# Shaping an antibody against a blue copper protein

Our target is a blue (type 1) copper domain-containing protein from Acetobacteraceae. The site we are looking at is mostly loops, with a small contribution from strands, and our binder is an antibody Fv.

Here is the target: MSLPPMRRRELFAGAALTLAVIPAARAATARIVIDDYAFQPMELRIAAGTAVTWENRDSSPHNVVSSATPRVFRSRTMGTGEGFSFTFAEPGTYRYFCSLHPHMQAVVMVT

And here is the starting antibody: VH: EVQLVQSGAEVKKPGSSVKVSCKASGYTFTDYLIHWVRQAPGQGLEWIGYIIPEDGITKYAQKFQGRVTLTSDKSTSTAYMELSSLRSEDTAVYYCARGGDTGLDFRVWGQGTTVTVSS VL: DIQMTQSPSSLSASVGDRVTITCRASEHIRNYLSWYQQKPGKVPKLLIYNANKLAEGVPSRFSGSGSGTDFTLTISSLQPEDVATYYCQHDSKDPLTFGQGTRLEIK

Numbering runs sequentially along each chain, with no antibody scheme applied. The target offers basic side chains at Arg71, Arg74 and Arg76, a hydroxyl at Thr77, a loop from Ser99 to His103, and rings at Tyr37, Pro61 and Phe97.

None of these antibodies has been made or tested; structures and outcomes alike are computed. We compare each mutant with the best design so far, the incumbent.

## The heavy-chain loops at target Thr77 and Pro102

With heavy-chain D55W, the binder appears in the prediction to bind much less tightly. Asp55, in CDR-H2, hydrogen-bonds to target Thr77, while the tryptophan mutant cannot be placed reliably on the target. Presumably a bulky ring is a poor substitute for that small hydrogen-bond acceptor.

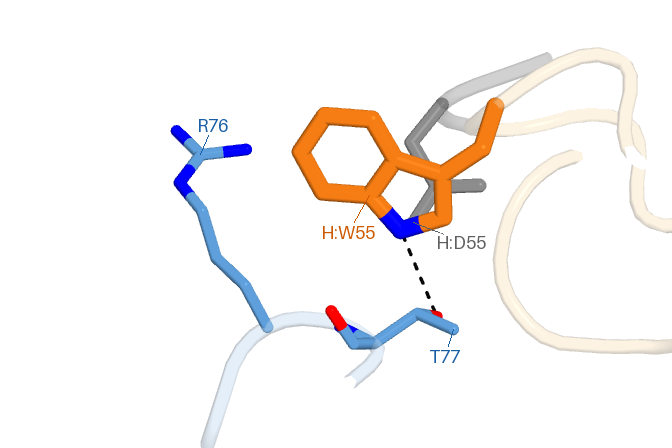
Heavy-chain D55W, with the old side chain in gray, the new one in orange, and target Arg76 and Thr77 in blue. Only one of the repeated predictions is pictured each time, with dashes for its possible hydrogen bonds; the description keeps to bonds found in a majority of the models.

With heavy-chain G103F, the binder is expected to bind far less tightly. This CDR-H3 glycine only grazes target Pro102 and His103, and phenylalanine leaves no convincing complex. The loop may lack room for a ring, or need glycine's backbone freedom.

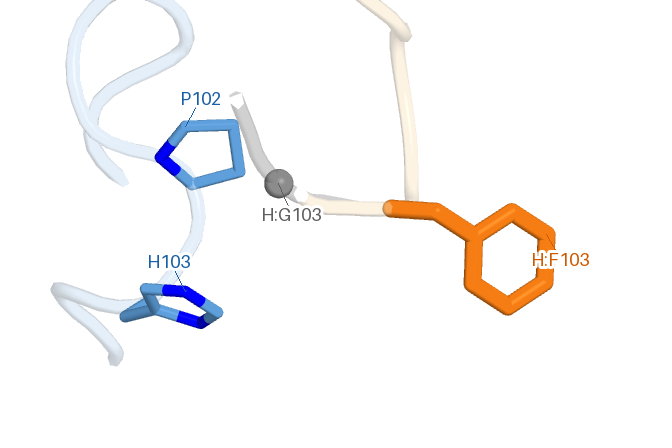
Heavy-chain G103F, laid onto the earlier design's pose, beside target Pro102 and His103.

## CDR-L3, facing target Tyr37 and the histidines

What light-chain S92D does, basically, is leave predicted binding about where it was. Serine and aspartate both just brush target Tyr37. Salt bridges appear elsewhere, from heavy-chain Glu54 to target Arg74 and from light-chain Lys93 to target Asp36, without evident benefit. We keep the serine.

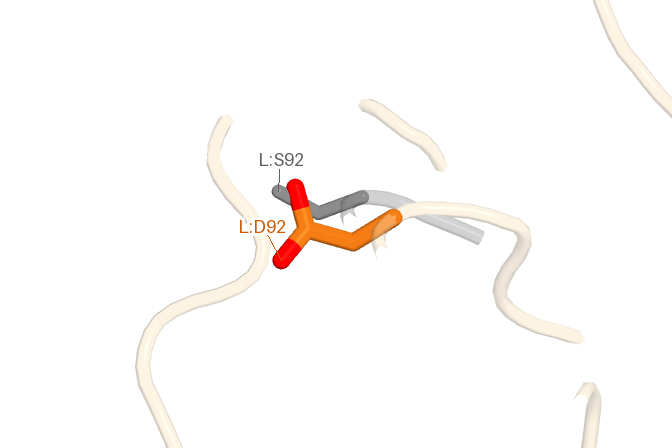
Light-chain S92D, with no target residue near enough to be drawn.

Swap in light-chain D94I and we end up with a much weaker predicted binder. Asp94 rests against target His101 and hydrogen-bonds to it, with a backbone hydrogen bond to target Tyr37 as well. The mutant's placement is uncertain, plausibly because isoleucine's side chain offers the histidine no polar partner.

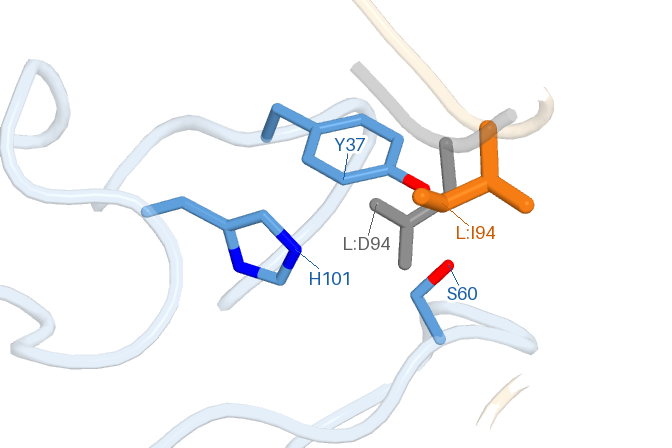
Light-chain D94I, superimposed on the earlier design's pose, with target Tyr37, Ser60 and His101.

For light-chain D91Y, the computed verdict is an impaired binder. Both residues lie against target His103, but aspartate's side-chain hydrogen bond gives way to one involving backbone. That may be a poorer trade, and the starting design remains our incumbent.

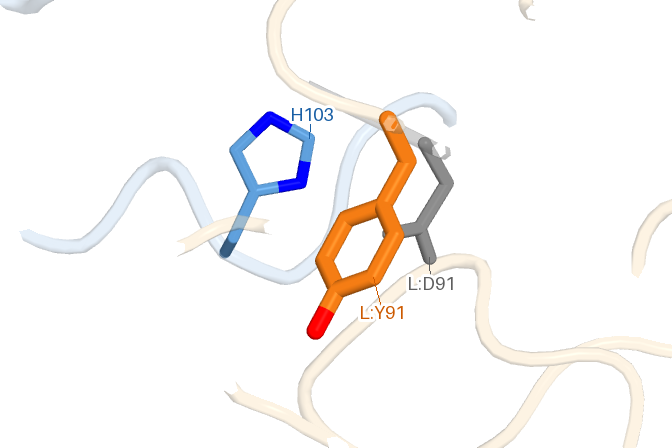
Light-chain D91Y next to target His103.

## CDR-H2 and CDR-H3, around the target's arginines

With heavy-chain I57Y, the modelled binder appears to hold the target more tightly. Isoleucine touches target Thr77; tyrosine keeps that contact and reaches target Pro61. Aromatic rings sit well against proline, which may explain the gain. Elsewhere, heavy-chain Leu33 meets target Ser99, and heavy-chain Glu54 pairs with target Arg74. We carry Tyr57 forward.

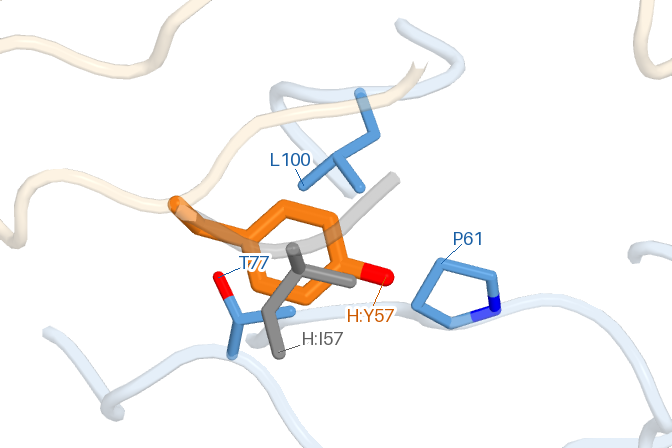
Heavy-chain I57Y among target Pro61, Thr77 and Leu100.

With heavy-chain D55G and T102S together, we expect much weaker binding. In the incumbent, Asp55 hydrogen-bonds to the side chain and backbone of target Thr77, and Thr102 makes backbone hydrogen bonds with target His103. The mutant has no dependable bound arrangement. Given D55W, losing the aspartate is a likely cause, but we cannot separate the replacements.

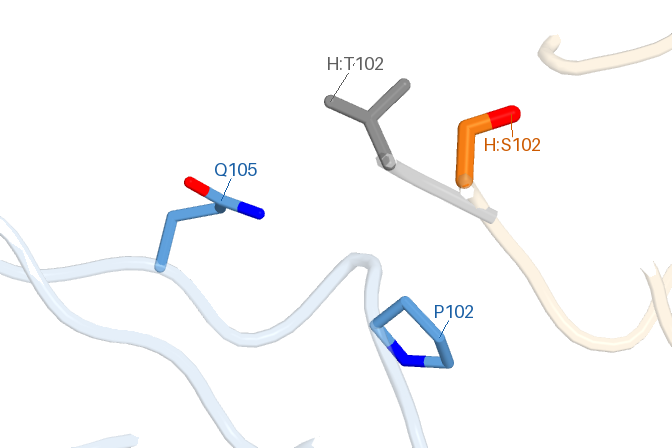
Heavy-chain T102S with target Pro102 and Gln105.

What heavy-chain E54F does is boost predicted binding greatly. Glutamate forms a salt bridge with target Arg74; phenylalanine gives that up and lies against both Arg74 and Arg76. An aromatic face can attract arginine's flat, charged group, and that may be what helps here.

The neighbours adjust too. Heavy-chain Asp55 now touches target Arg76, and heavy-chain Asp101 gains a salt bridge to target Arg71 and contact with target Phe97. Heavy-chain Thr102 loses its backbone-to-backbone bond with target His103. This mutant becomes the incumbent.

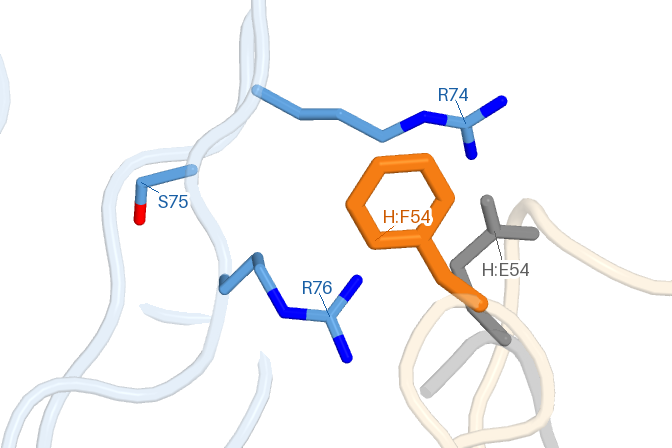
Heavy-chain E54F alongside target Arg74, Ser75 and Arg76.

Swap in heavy-chain T102G and the predicted binder ends up weaker. Threonine's remaining backbone hydrogen bond to target His103 goes, and glycine merely skims target Phe97, Pro102 and Gln105. Heavy-chain Asp101 also loses its backbone bond to Gln105, so perhaps the loop is now too flexible.

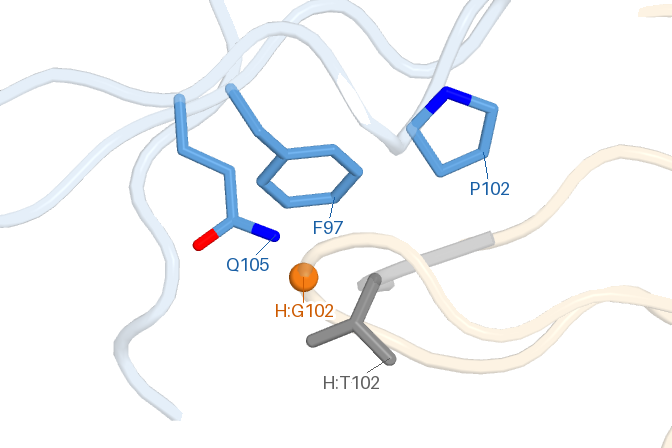
Heavy-chain T102G near target Phe97, Pro102 and Gln105.

Next, heavy-chain Y50S with F54T, where the computed verdict is impaired binding. Tyr50 leans on target Leu100, while serine makes no lasting contact. Thr54 keeps target Arg74 but misses Arg76. Heavy-chain Tyr57 and Lys59 pick up Leu100, yet heavy-chain Asp101 lets go of target Arg71 and Phe97. Either missing ring could be responsible.

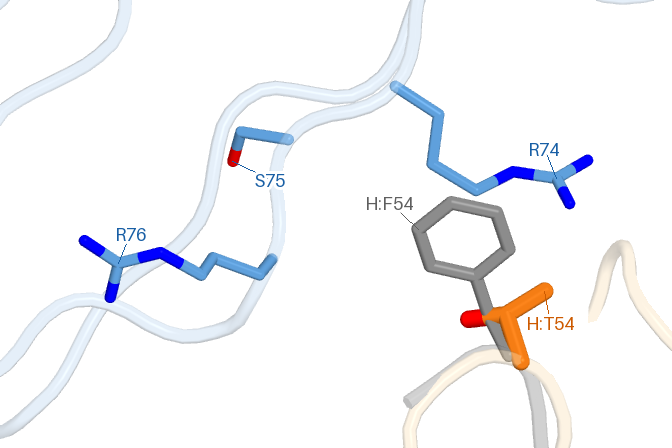
Heavy-chain F54T with target Arg74, Ser75 and Arg76.

With heavy-chain D55Q and D101L, modelled binding appears far weaker. Asp55 engages target Thr77 and Arg76, and Asp101 engages target Arg71, Phe97 and Gln105. Without them, no trustworthy complex emerges. Removing negative charge beside arginines is a plausible cause, though we cannot divide the blame.

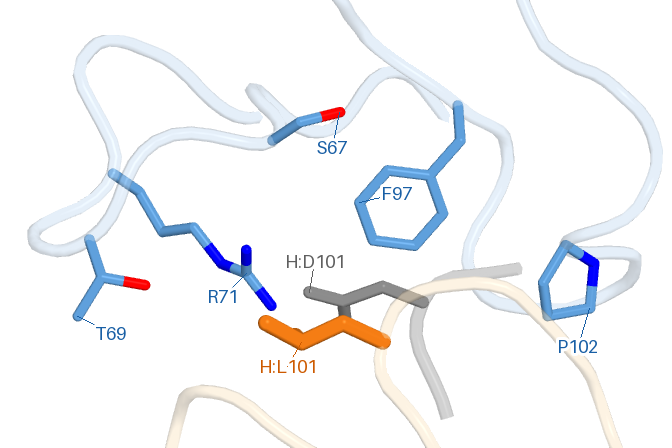
Heavy-chain D101L, placed on the earlier design's pose, near target Arg71, Phe97 and Pro102.

With heavy-chain Y57L, the binder is expected to bind much less tightly. Leucine, like the original isoleucine, touches target Thr77 and misses Pro61. Heavy-chain Asp31 also loses contacts with target Arg71, as does heavy-chain Asp55 with target Arg76. Both aliphatic residues trail tyrosine, which suggests that reaching the proline matters.

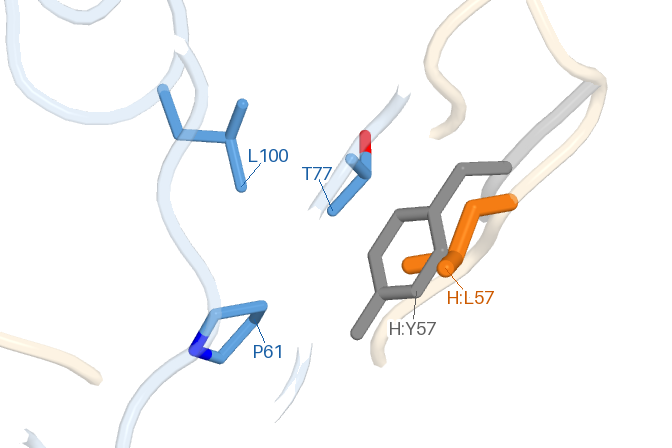
Heavy-chain Y57L with target Pro61, Thr77 and Leu100.

What heavy-chain D101G and T102K do together is reduce predicted binding. Glycine gives up the salt bridge to target Arg71, while lysine settles against target Phe97 and Gln105 in place of threonine's bond to His103. Heavy-chain Leu33 and Leu104 slip off target Ser99 and Pro102, respectively. The new contacts apparently fail to cover the losses, so the incumbent still carries just I57Y and E54F.

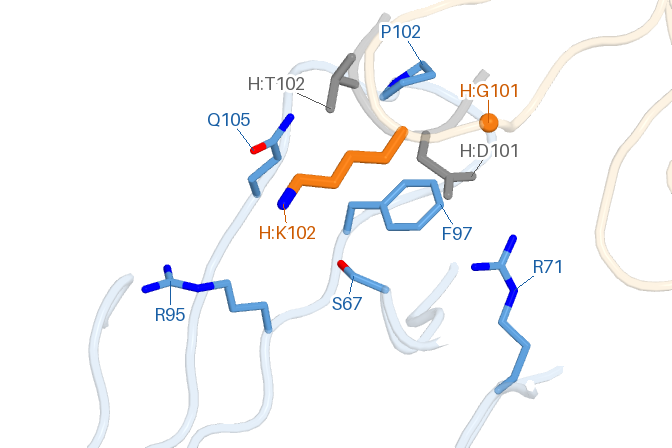
Heavy-chain D101G and T102K amid target Arg71, Phe97, Pro102 and Gln105.

## Both chains, from target His103 to Arg71

Swap in heavy-chain I52V and light-chain S92W, and we end up with a stronger predicted binder. Valine retains only a glancing version of isoleucine's contact with target Leu100. Tryptophan, where serine hardly reached target Tyr37, lies against Tyr37 and His103 and adds a backbone hydrogen bond to the histidine. Light-chain Asp91 and heavy-chain Thr102 lose their hold on that same histidine. The broad ring is a tempting explanation, but neither replacement is tried alone. Both join the incumbent.

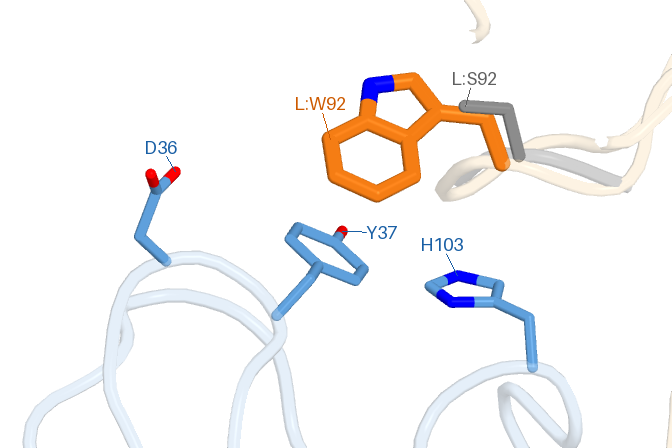
Light-chain S92W beside target Asp36, Tyr37 and His103.

For heavy-chain D101L with light-chain W92L, the predicted verdict is a poorer binder. Leu101 loses aspartate's contacts with target Arg71 and Phe97 and its bond to Gln105. Leu92 only grazes target Tyr37 and leaves His103. Either loss could account for the result.

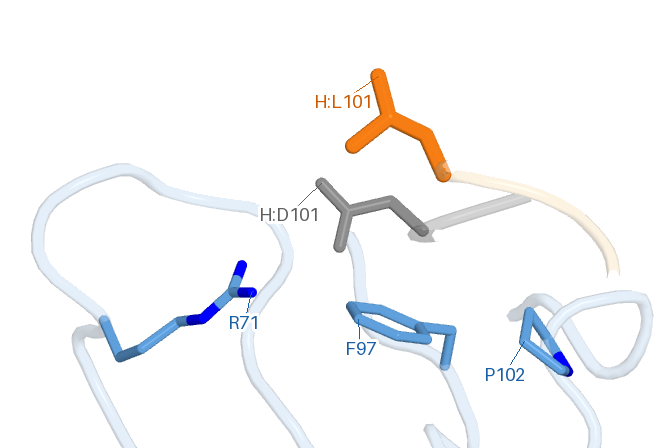
Heavy-chain D101L with target Arg71, Phe97 and Pro102.

With heavy-chain D31W and light-chain K93F, the modelled binder appears to bind far less tightly. Asp31, in CDR-H1, forms salt bridges with target Arg71 and Arg74; tryptophan touches target Thr69, Pro70 and Arg71 but brings no charge. Phe93 keeps lysine's contact with target Tyr37 and adds His103, while light-chain Trp92 comes off Tyr37. The lost salt bridges may matter, although this pair cannot establish that.

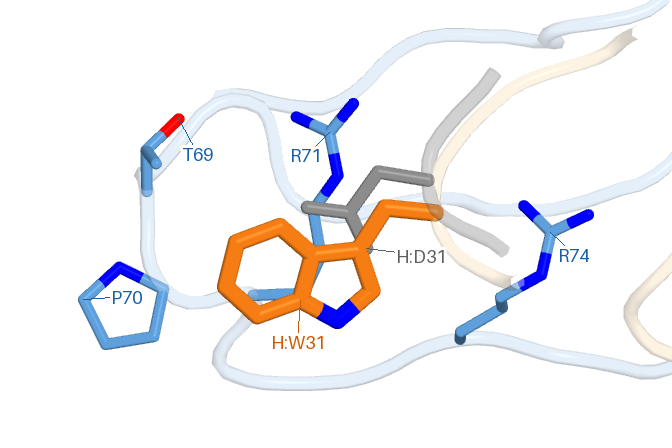
Heavy-chain D31W among target Thr69, Pro70, Arg71 and Arg74.

With light-chain Y32L, the binder is expected to bind about as tightly as the incumbent. In this CDR-L1 position, either side chain rests on target His103, so the ring seems dispensable. Tyrosine stays.

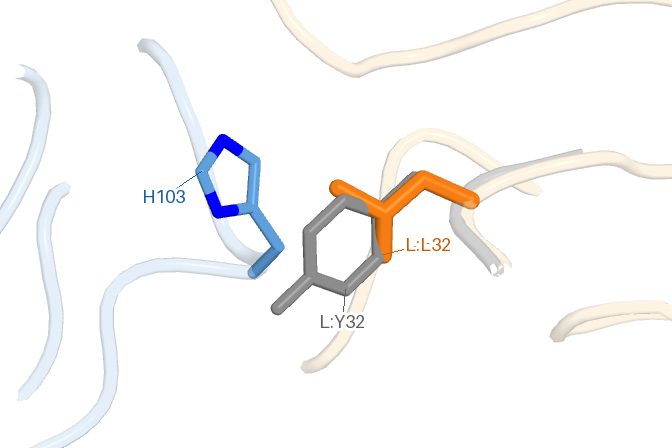
Light-chain Y32L against target His103.

## The whole interface

Our best design carries heavy-chain I52V, E54F and I57Y, plus light-chain S92W. It is predicted to bind much better than the start, and its interface is modelled with confidence.

Here is its sequence: VH: EVQLVQSGAEVKKPGSSVKVSCKASGYTFTDYLIHWVRQAPGQGLEWIGYIVPFDGYTKYAQKFQGRVTLTSDKSTSTAYMELSSLRSEDTAVYYCARGGDTGLDFRVWGQGTTVTVSS VL: DIQMTQSPSSLSASVGDRVTITCRASEHIRNYLSWYQQKPGKVPKLLIYNANKLAEGVPSRFSGSGSGTDFTLTISSLQPEDVATYYCQHDWKDPLTFGQGTRLEIK

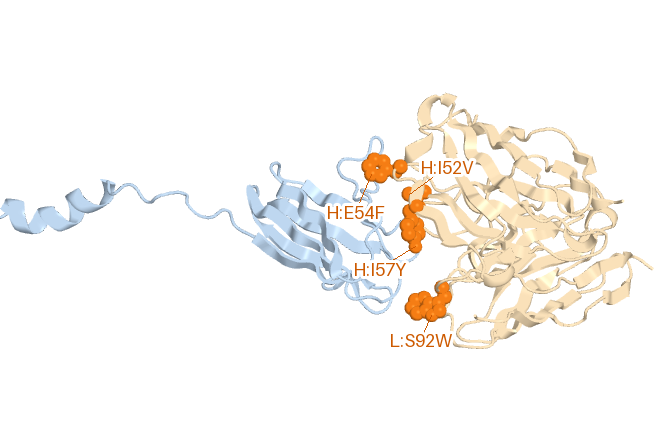
The final complex, with the target in pale blue, the binder in pale orange, and side chains that differ from the start as orange spheres.

So what does this target want? The predictions favor aromatic rings that span neighbouring target residues: heavy-chain Phe54 across Arg74 and Arg76, and heavy-chain Tyr57 across Pro61 and Thr77. Light-chain Trp92 across target Tyr37 and His103 fits the theme, though its evidence comes from paired replacements.

They also favor keeping short, acidic hydrogen-bond partners: heavy-chain Asp55 at target Thr77, and light-chain Asp94 at target His101. Less directly, they support heavy-chain Asp31 and Asp101 facing target Arg71. Heavy-chain Leu33, Tyr50 and Leu104 supply nonpolar contact around target Leu100 and Pro102, and light-chain position 32 accepts tyrosine or leucine.

Finally, the predictions advise against adding bulk indiscriminately, particularly at heavy-chain Asp55 and Gly103 or light-chain Asp91, and against trimming heavy-chain Thr102 to glycine. They favor a ring where it reaches more of the target while leaving the anchoring aspartates in place.